# Antibody Fv variants against an HxlR family transcriptional regulator

The surface covered by this antibody Fv consisted of a short loop, the helices around it and neighbouring strands on an HxlR family transcriptional regulator from Pseudomonadota. All structures and outcomes here were model predictions, and none was tested experimentally.

Target sequence: MTAGQKCPVETTVDVTGGKWKPMIIYRLLDGPRRFGELRRLVGDPSQRSLTMQLRELEADGIVDREVFAEVPPRVEYSLTPFGQTLAPVLIAMRDWGIAFQKRRSQSEACLR

Starting Fv: VH: QITLKESGPTLVKPTQTLTLTCTFSGFSLSTSKVKVSWIRQPPGKALEWLASITGFNLKFYNPSLKSRLTVTKDTSKNQVVLTMTNMDPVDTATYYCARLYRRRFDYWGQGTLVTVSS VL: DIQMTQSPSSLSTSVGDRVTITCRASQDIDEQVAWYQQKPGKAPKLLIYDASNLASGVASRFSGSGSGTDFTFTISSLQPEDVATYFCQQSLELPKTFGQGTKLEIK

Predicted structure:
Amino acid sequence: MTAGQKCPVETTVDVTGGKWKPMIIYRLLDGPRRFGELRRLVGDPSQRSLTMQLRELEADGIVDREVFAEVPPRVEYSLTPFGQTLAPVLIAMRDWGIAFQKRRSQSEACLR
Amino acid sequence: QITLKESGPTLVKPTQTLTLTCTFSGFSLSTSKVKVSWIRQPPGKALEWLASITGFNLKFYNPSLKSRLTVTKDTSKNQVVLTMTNMDPVDTATYYCARLYRRRFDYWGQGTLVTVSS
Amino acid sequence: DIQMTQSPSSLSTSVGDRVTITCRASQDIDEQVAWYQQKPGKAPKLLIYDASNLASGVASRFSGSGSGTDFTFTISSLQPEDVATYFCQQSLELPKTFGQGTKLEIK
């Protein structure tokens, strides 16, 4: 890569990185979810924080927000077709994390 | 109308590879909200989810069986194919193809009984 | 994996009776449960999703409730055509897991 161009890995980190975005995307791999479900599944971020993260993912074309006419209105978040293409990335992150946790847990299990 | 139908052998010998085809109609895999899934049910026992696939070739497998399962699709034919290696008599079950929509199975095929025996 | 434990395993009752089946999840799954009816020799049919929502075309005598770990499925007035096995399913995450089923019979 040239000095004037962003490394594609850096672009992926910018779009998917941070405390909440990887978990949001991962939890949407299984299908659409409501705001409250996502908040609980990703570790209870503040409502303002989760709203901000979802808006950023929507602006990047990763997440789609759909409003259903009900009483009260139901709002769902899902991955766009392009957002779905991140699945191999998130699965690789999970698999690596599992292996790392196992190594760390084996060390800590000896001390427990 | 949404339909799914399973096809493939009904009798397989131990150690052989099972290949089942699901032919579906009435819906598209072009959305991220829909998966085609394989579920099995041993006689008199609980349903067990095996695998799911999206229109973007994203594949999900039951971790307990992942090493034996492969799911593929042919979107032009509206077909999803399950391959399960090293079949054993304990794998005798009715195999269903179903649509996974919003994390629930809202449409099912009729199922096909696969018997694994010598 | 999330385990679903269903009770009772079988139930025999009379036409017109109220039927109650319970399902317990091994962890908090919020309202993420579905209920299915499976008649002998047939594929399962979705009846209830998200704990309490009736699927399209399903008779109003079927209902569901609960959140967290404990869920209840109810038939308000048993009809002869309701003879079947009933299953719960957690819909929170993969792998999707099912209860062992409750076989419902008429006396």
């Amino acid at each position: 890569m040239t000095a004037g161009q962003k490394c594609p890995v850096e672009t992926t980190v910018d779009v998917t990185g941070g405390k909440w975005k990887p978990m949001i995307i991962y939890r949407l791999l299984d299908g659409p979810r409501r705001f409250g479900e996502l908040r609980r599944l990703v570790g209870d971020p503040s409502q303002r924080s989760l709203t901000m993260q979802l808006r950023e993912l929507e602006a990047d074309g990763i997440v789609d927000r759909e409003v259903f006419a009900e009483v009260p209105p139901r709002v769902e978040y899902s991955l766009t077709p392009f957002g779905q293409t991140l699945a191999p990335v998130l699965i690789a992150m999970r698999d690596w994390g599992i292996a790392f946790q196992k190594r760390r847990s084996q060390s800590e299990a000896c001390l427990r | 109308q949404i339909t799914l139908k399973e096809s493939g052998p009904t009798l397989v010998k131990p150690t052989q590879t099972l290949t089942l085809t699901c032919t579906f109609s009435g819906f598209s895999l072009s959305t991220s909200k829909v998966k085609v899934s394989w579920i099995r049910q041993p006689p008199g026992k609980a349903l067990e989810w095996l695998a799911s696939i999206t229109g973007f070739n994203l594949k999900f497998y039951n971790p307990s069986l992942k090493s034996r399962l492969t799911v593929t699709k042919d979107t032009s034919k509206n077909q999803v194919v399950l391959t399960m290696t090293n079949m054993d008599p304990v794998d005798t079950a009715t195999y269903y193809c179903a649509r996974l929509y919003r994390r629930r199975f809202d449409y099912w095929g009729q199922g096909t009984l696969v018997t694994v025996s010598s | 994996d999330i385990q679903m434990t269903q009770s009772p395993s079988s139930l025999s009752t009379s036409v017109g009776d109220r039927v109650t089946i319970t399902c317990r999840a091994s962890q908090d799954i919020d309202e993420q449960v579905a209920w299915y009816q499976q008649k002998p020799g047939k594929a399962p049919k979705l009846l209830i999703y998200d704990a309490s929502n009736l699927a399209s075309g399903v008779a109003s005598r079927f209902s569901g409730s609960g959140s967290g770990t404990d869920f209840t499925f109810t038939i308000s007035s048993l009809q002869p055509e309701d003879v079947a096995t009933y299953f719960c399913q957690q819909s929170l995450e993969l792998p999707k897991t099912f209860g062992q089923g409750t076989k419902l019979e008429i006396k």

Binder residues carry HC (heavy chain) or LC (light chain), and residues without a prefix belong to the target. Numbering runs sequentially along each chain and follows no antibody scheme. Each variant was built on, and compared with, the current lead, initially the starting Fv.

## CDR-H1, CDR-H3 and CDR-L3

Variant HC S32->F + LC L94->I was predicted to lower affinity. It put an aromatic ring in place of a small hydroxyl side chain in CDR-H1 and moved the branch point of a hydrophobic side chain in CDR-L3. Neither it nor the starting Fv could be placed reliably on the target, so contacts offered no explanation.

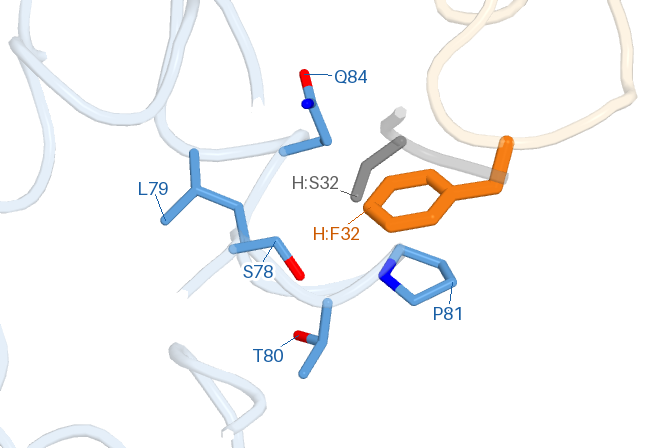
HC S32->F is shown near target S78, P81 and Q84, with the old side chain gray, the new one orange and target residues blue. Only one of the repeated predictions is pictured each time, with dashes for its possible hydrogen bonds; the description keeps to bonds found in a majority of the models.

Binding was modelled for HC S30->Y + HC R103->T, and the pair hurt it. CDR-H1 gained bulk while CDR-H3 lost a long, positive side chain. The binding mode remained uncertain, and neither edit could be singled out.

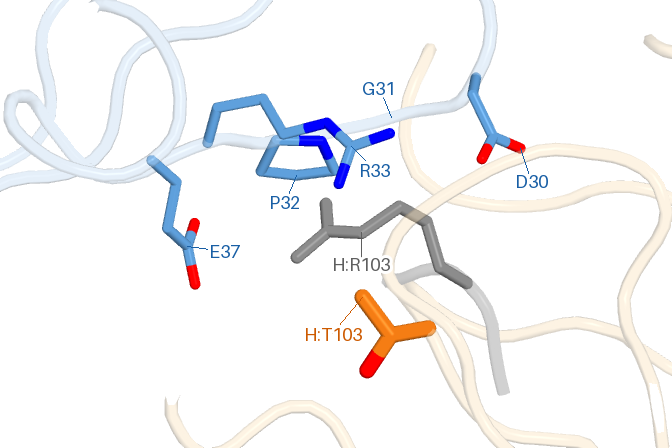
HC R103->T is shown with target D30, G31, P32, R33 and E37.

With LC E93->Y + LC K96->S in place, predicted engagement was worse than for the current lead. The edits removed a negative and a positive charge from CDR-L3, again without a dependable structure to interpret. The starting Fv stayed in front.

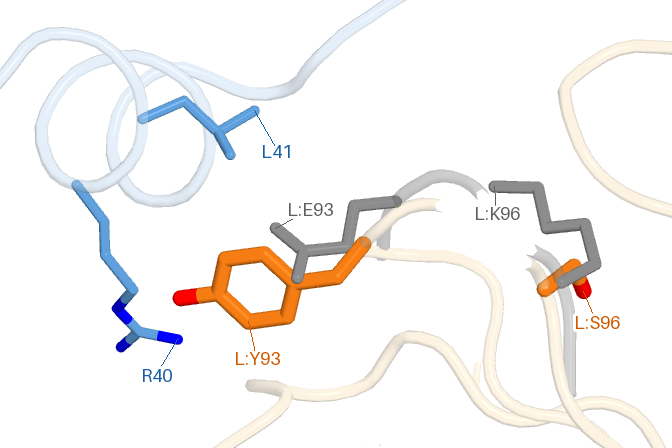
LC E93->Y + LC K96->S is shown near target R40 and L41, with the old binder laid onto the new pose.

HC S32->N + HC R102->Y made computed binding stronger, and the Fv now took up a well-defined position. HC N32 hydrogen-bonded to the backbone of L28 and L29 and rested against Q84. HC Y102 lay against P32, F68 and E76 and hydrogen-bonded to E66.

An amide is a natural partner for exposed backbone, while tyrosine offers both a ring to cover proline and a hydroxyl to meet a carboxylate. Either edit could have contributed, and both were carried forward in the current lead.

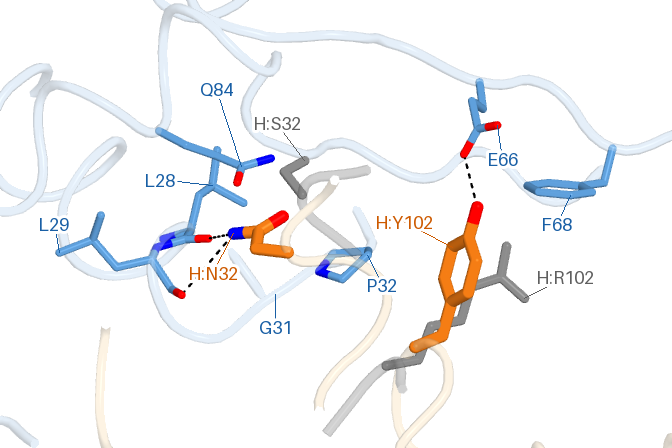
HC S32->N + HC R102->Y is shown with target L28, L29, P32, E66, F68 and Q84.

## Around target P32 and its charged neighbours

Variant LC Q32->Y was predicted to lower affinity sharply. The glutamine in CDR-L1 had only grazed R34 and E37, yet with tyrosine the complex no longer had a reliable arrangement. So little contact was at stake that the likelier problem was fitting a bulky ring beside those charged residues.

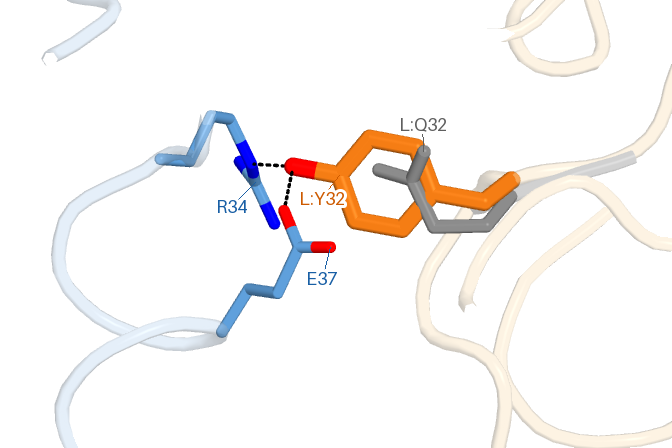
LC Q32->Y is shown beside target R34 and E37.

The reversion HC Y102->R hurt modelled binding. It gave up the ring against P32, F68 and E76 and the hydrogen bond to E66, and the docking became uncertain again. This isolated the tyrosine's value, since HC N32 was still present. Arginine might have seemed a match for the nearby glutamates, but aromatic packing apparently mattered more.

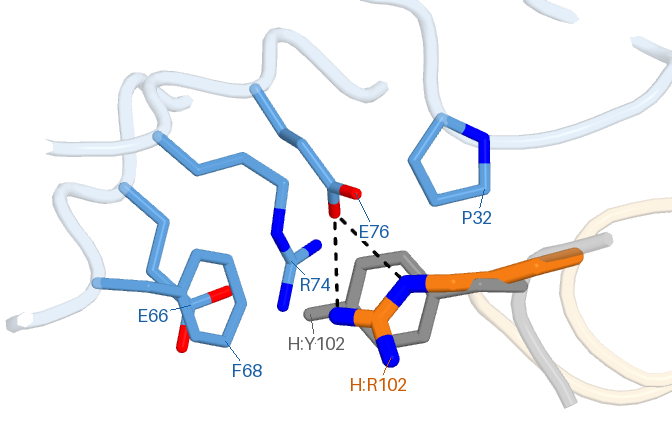
HC Y102->R is shown among target P32, E66, F68, R74 and E76.

With HC K35->R + HC R103->K in place, the target was predicted to be engaged far less well. HC K35 had hydrogen-bonded to the backbone of D30. HC R103 had bonded to the backbone of P32 and formed a salt bridge with E76, despite lying near the like-charged R34.

Both swaps kept the positive charge, yet no clear binding mode survived. Lysine and arginine differ in reach and hydrogen-bond geometry, which probably mattered at one or both sites.

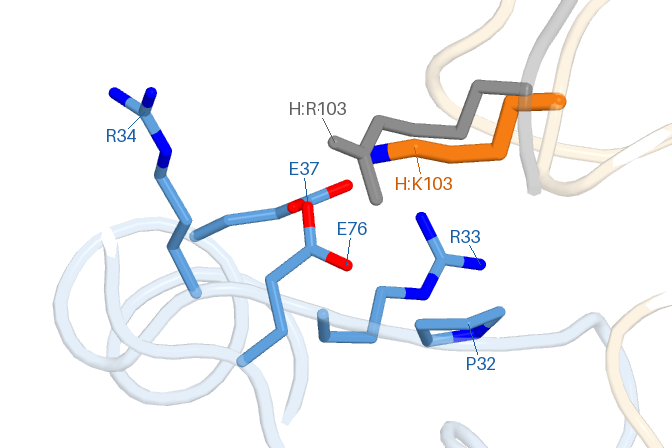
HC R103->K is shown with target P32, R33, R34, E37 and E76.

HC K33->Y + LC E31->Y weakened predicted binding. HC K33 had leaned on P32 and formed salt bridges with D64 and E66, while LC E31 had paired with R34. The variant could not be positioned with confidence. Neutral tyrosines cannot replace those ion pairs, a plausible cause, although the two losses were not separated.

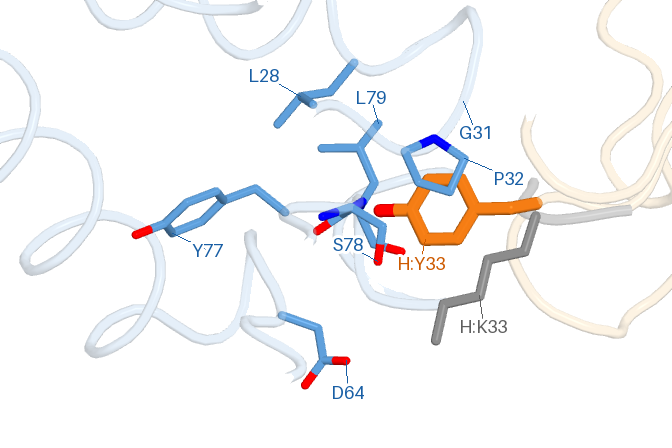
HC K33->Y is shown near target G31, P32, D64 and S78, with the variant laid onto the earlier design's pose.

Variant HC F60->A + HC Y102->N was computed to be strongly affinity-lowering. It removed the CDR-H2 ring lying against D30 and the CDR-H3 ring covering P32, F68 and E76, leaving no trustworthy pose. Smaller side chains presumably could not fill those spaces. That agreed with the earlier reversion but did not establish how much HC F60 contributed.

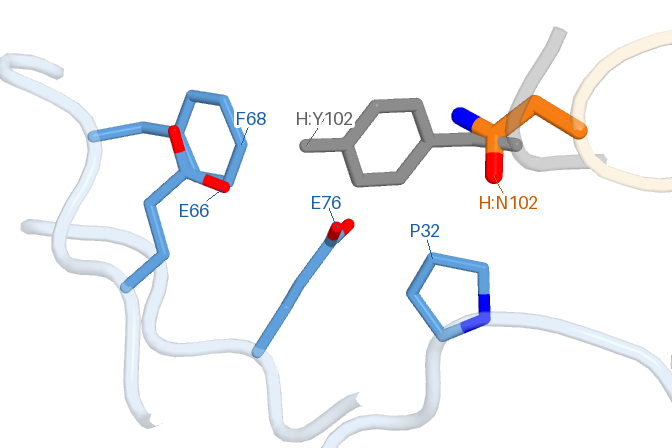
HC Y102->N is shown with target P32, E66, F68 and E76.

Binding was modelled for HC N32->S + HC F60->D, which hurt it badly. The complex became ill-defined, so only the old contacts offered clues. Serine may have been too short to keep the asparagine's bonds to the L28 and L29 backbone. Aspartate also brought a negative charge to a position that had touched D30, inviting repulsion.

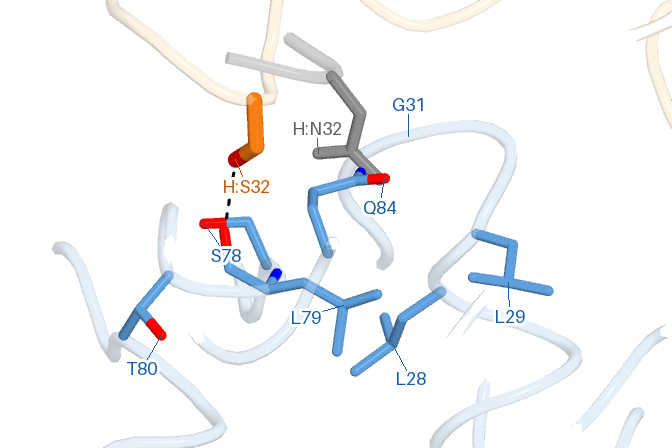
HC N32->S is shown near target L28, L29, S78 and Q84.

With LC Q32->E in place, predicted engagement was better than for the current lead. Where glutamine had merely brushed R34 and E37, glutamate formed a salt bridge with R34 and sat against E37. Nearby, LC D28 gained a salt bridge and a backbone hydrogen bond with R40.

Both LC E32 and LC D30 now lay close to the negative E37, but the new attractions apparently outweighed that cost. Unlike the tyrosine tried here, glutamate added charge while keeping nearly the same shape. The edit was carried forward.

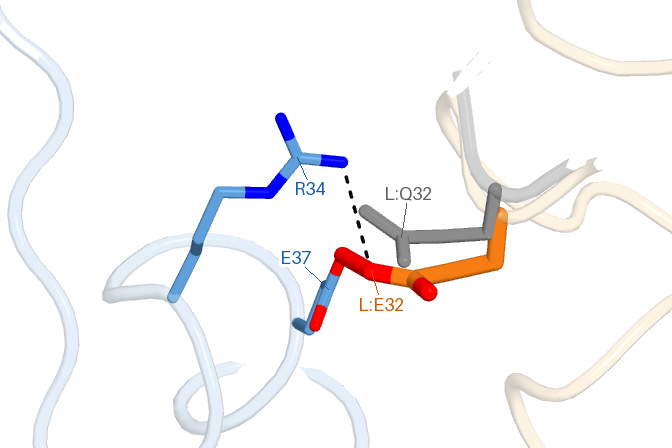
LC Q32->E is shown beside target R34 and E37.

HC F60->H + HC Y102->E + HC R103->L made computed binding far weaker. HC F60 had contacted D30, HC Y102 had covered the P32 patch, and HC R103 had bonded to the P32 backbone while pairing with E37 and E76. No reliable arrangement replaced these contacts. Adding an acid and removing a base probably suited the target's glutamates poorly, though the blame could not be divided among the edits.

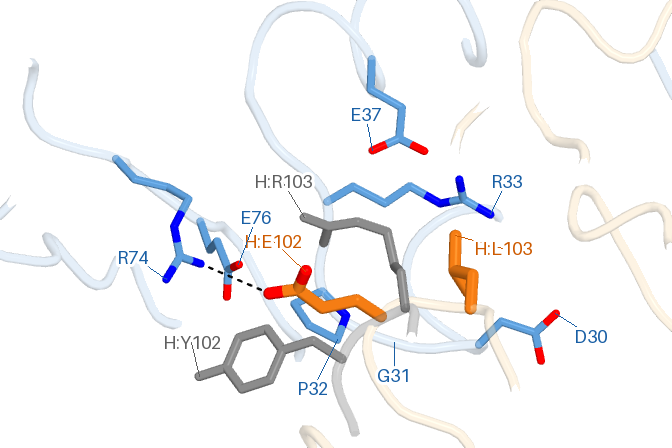
HC Y102->E + HC R103->L is shown with target D30, P32, R33, E37, R74 and E76.

## The flanking helices

Variant HC F56->Y + HC L58->V + LC D30->Q was predicted to enhance affinity. In CDR-H2, HC F56 had touched P81 and Q84, whereas tyrosine kept only P81. HC L58 had contacted L29 and A87, whereas the shorter valine met Q84. In CDR-L1, LC Q30 settled against L41, giving up the aspartate's salt bridge with R40 but also its unfavourable closeness to E37.

The whole pose shifted as well. HC N32 exchanged its contacts with Q84 and the L28 backbone for hydrogen bonds to S78 and the L79 backbone. HC F60 reached A87, and HC K35 lost its bond to the D30 backbone. Charge relief, repacking or both could have explained the gain, and all three edits entered the current lead.

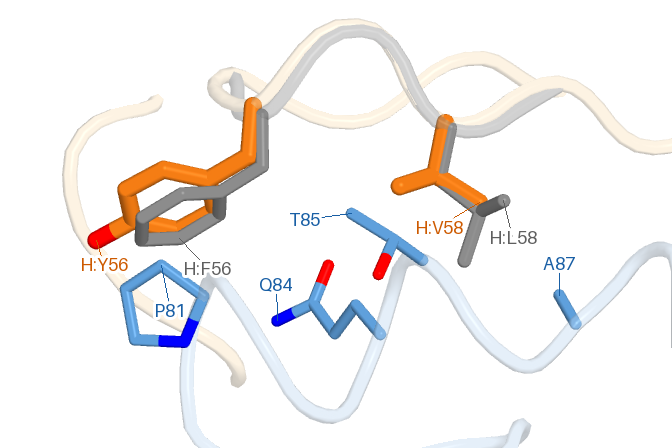
HC F56->Y + HC L58->V is shown with target P81, Q84, T85 and A87, with the old binder laid onto the new pose.

LC P95->R helped modelled binding. Neither proline nor arginine made a lasting contact with the target, but the adjacent LC L94 gained packing against Y26, L29 and D30. Proline restricts the backbone, so replacing it may have let CDR-L3 present that leucine better. The edit was kept, with no evidence that arginine in particular was required.

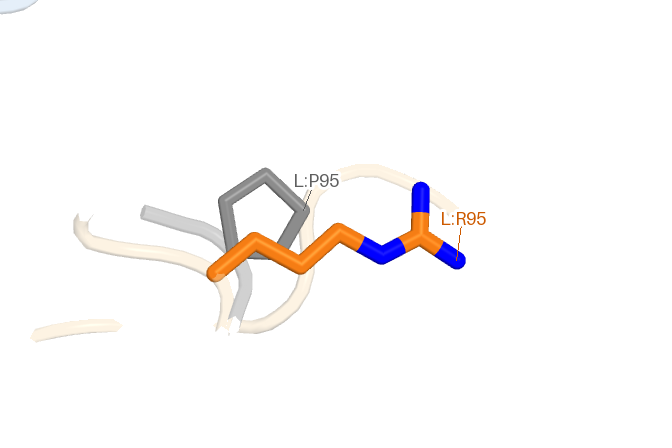
LC P95->R is shown with no target residue close enough to be drawn.

## Around target L29 and D30

With HC L100->N in place, the target was predicted to be engaged about as well as by the current lead. This CDR-H3 leucine had only skimmed D30, and asparagine made no persistent contact. Elsewhere, HC F60 gained contact with L29 while HC K35 lost its bond to that residue's backbone. The position seemed to contribute little directly, and the leucine stayed.

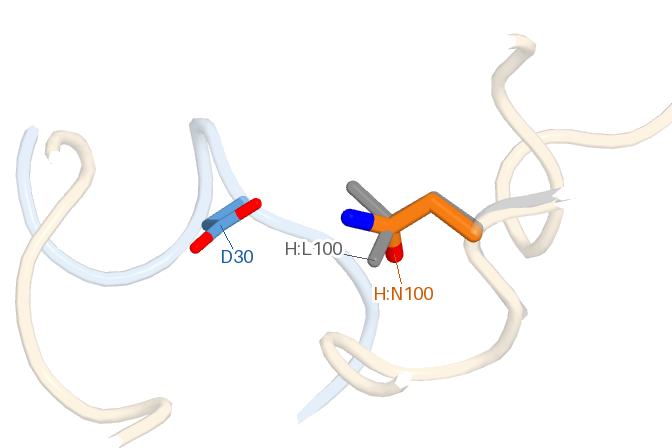
HC L100->N is shown near target D30.

HC K35->P made predicted binding much weaker. The lysine had hydrogen-bonded to the L29 backbone and formed a salt bridge with D30, and proline did neither. HC K33 also lost its hold on P32 and E66, suggesting that proline had distorted CDR-H1. HC R103 traded its bond to the D30 backbone for a salt bridge with that residue, and LC L92 gained packing against R27, but these did not make up the loss.

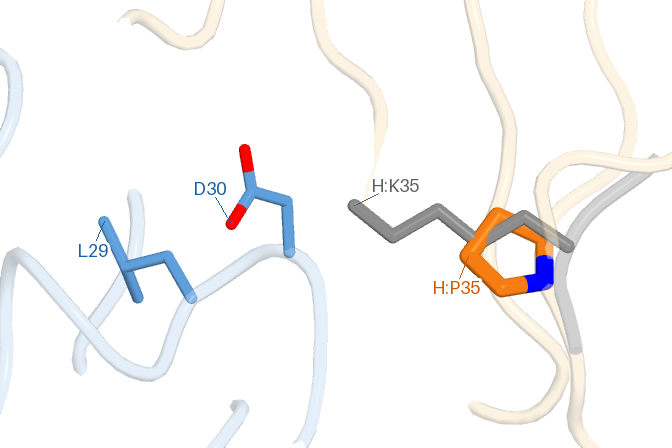
HC K35->P is shown with target L29 and D30.

Variant LC L92->D was computed to lower affinity greatly. The CDR-L3 leucine had made only glancing contacts with R27, D30, R33 and L41, and aspartate kept just a faint one with D30. Such light contacts did not explain so large a drop. Repulsion from D30, or the cost of shielding a charge from water, may have been responsible.

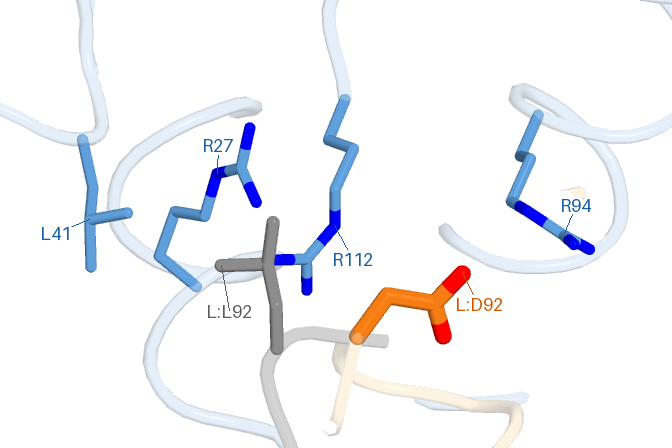
LC L92->D is shown with target R27, L41, R94 and R112.

Binding was modelled for LC L94->Y, which made little difference either way. Leucine had nestled against Y26, L29, D30 and I91, while tyrosine retained only I91. However, LC E93 gained contact with Y26 and a salt bridge with R94, plausibly offsetting the lost packing. The edit was not adopted.

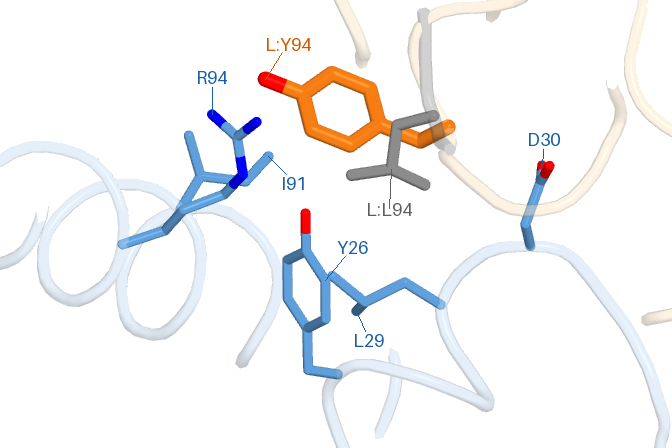
LC L94->Y is shown among target Y26, L29, D30, I91 and R94.

## The whole interface

The best design was the one that added LC P95->R to HC S32->N + HC F56->Y + HC L58->V + HC R102->Y + LC D30->Q + LC Q32->E. It was predicted to bind far better than the starting Fv, with a confidently modelled interface.

Final Fv: VH: QITLKESGPTLVKPTQTLTLTCTFSGFSLSTNKVKVSWIRQPPGKALEWLASITGYNVKFYNPSLKSRLTVTKDTSKNQVVLTMTNMDPVDTATYYCARLYYRRFDYWGQGTLVTVSS VL: DIQMTQSPSSLSTSVGDRVTITCRASQDIQEEVAWYQQKPGKAPKLLIYDASNLASGVASRFSGSGSGTDFTFTISSLQPEDVATYFCQQSLELRKTFGQGTKLEIK

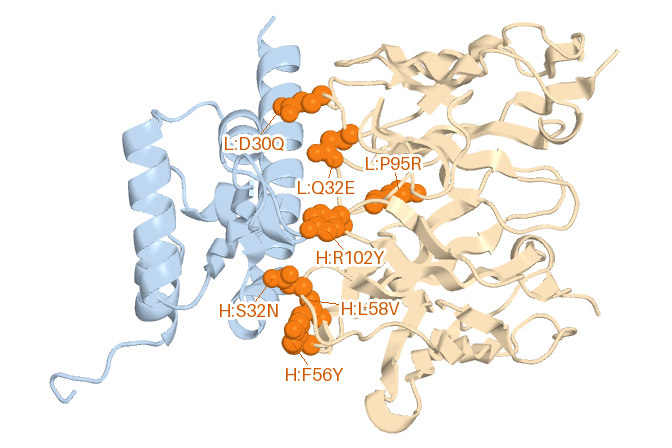
The whole final complex is shown with the target pale blue, the binder pale orange and side chains that differ from the start as orange spheres.

The predictions favored a binder that gripped the target loop from D30 to R33. The clearest preferences were tyrosine at HC 102, against P32 and E76, and lysine at HC 35, bonding to D30 and the L29 backbone. HC R103 hydrogen-bonded along the loop's backbone and paired with E37. Complementary charges surrounded them: HC K33 met E66, LC K96 met D30, and glutamate at LC 32 met R33 in the final model.

On the helices, the favored design placed hydrophobic or aromatic side chains: HC Y56 on P81, HC V58 on Q84, HC F60 on A87 and I91, and LC L94 among Y26, L29 and I91. A small amide at HC 32 reached S78 on the adjoining strand. Asparagine at HC 100 and tyrosine at LC 94 were tolerated without benefit.

The predictions argued against proline at HC 35 or LC 95, tyrosine at LC 32, aspartate at LC 92 and loss of the ring at HC 102. They also disfavored swapping lysine and arginine at HC 35 and HC 103 together, suggesting that this surface needed a suitable side-chain shape as well as a matching charge.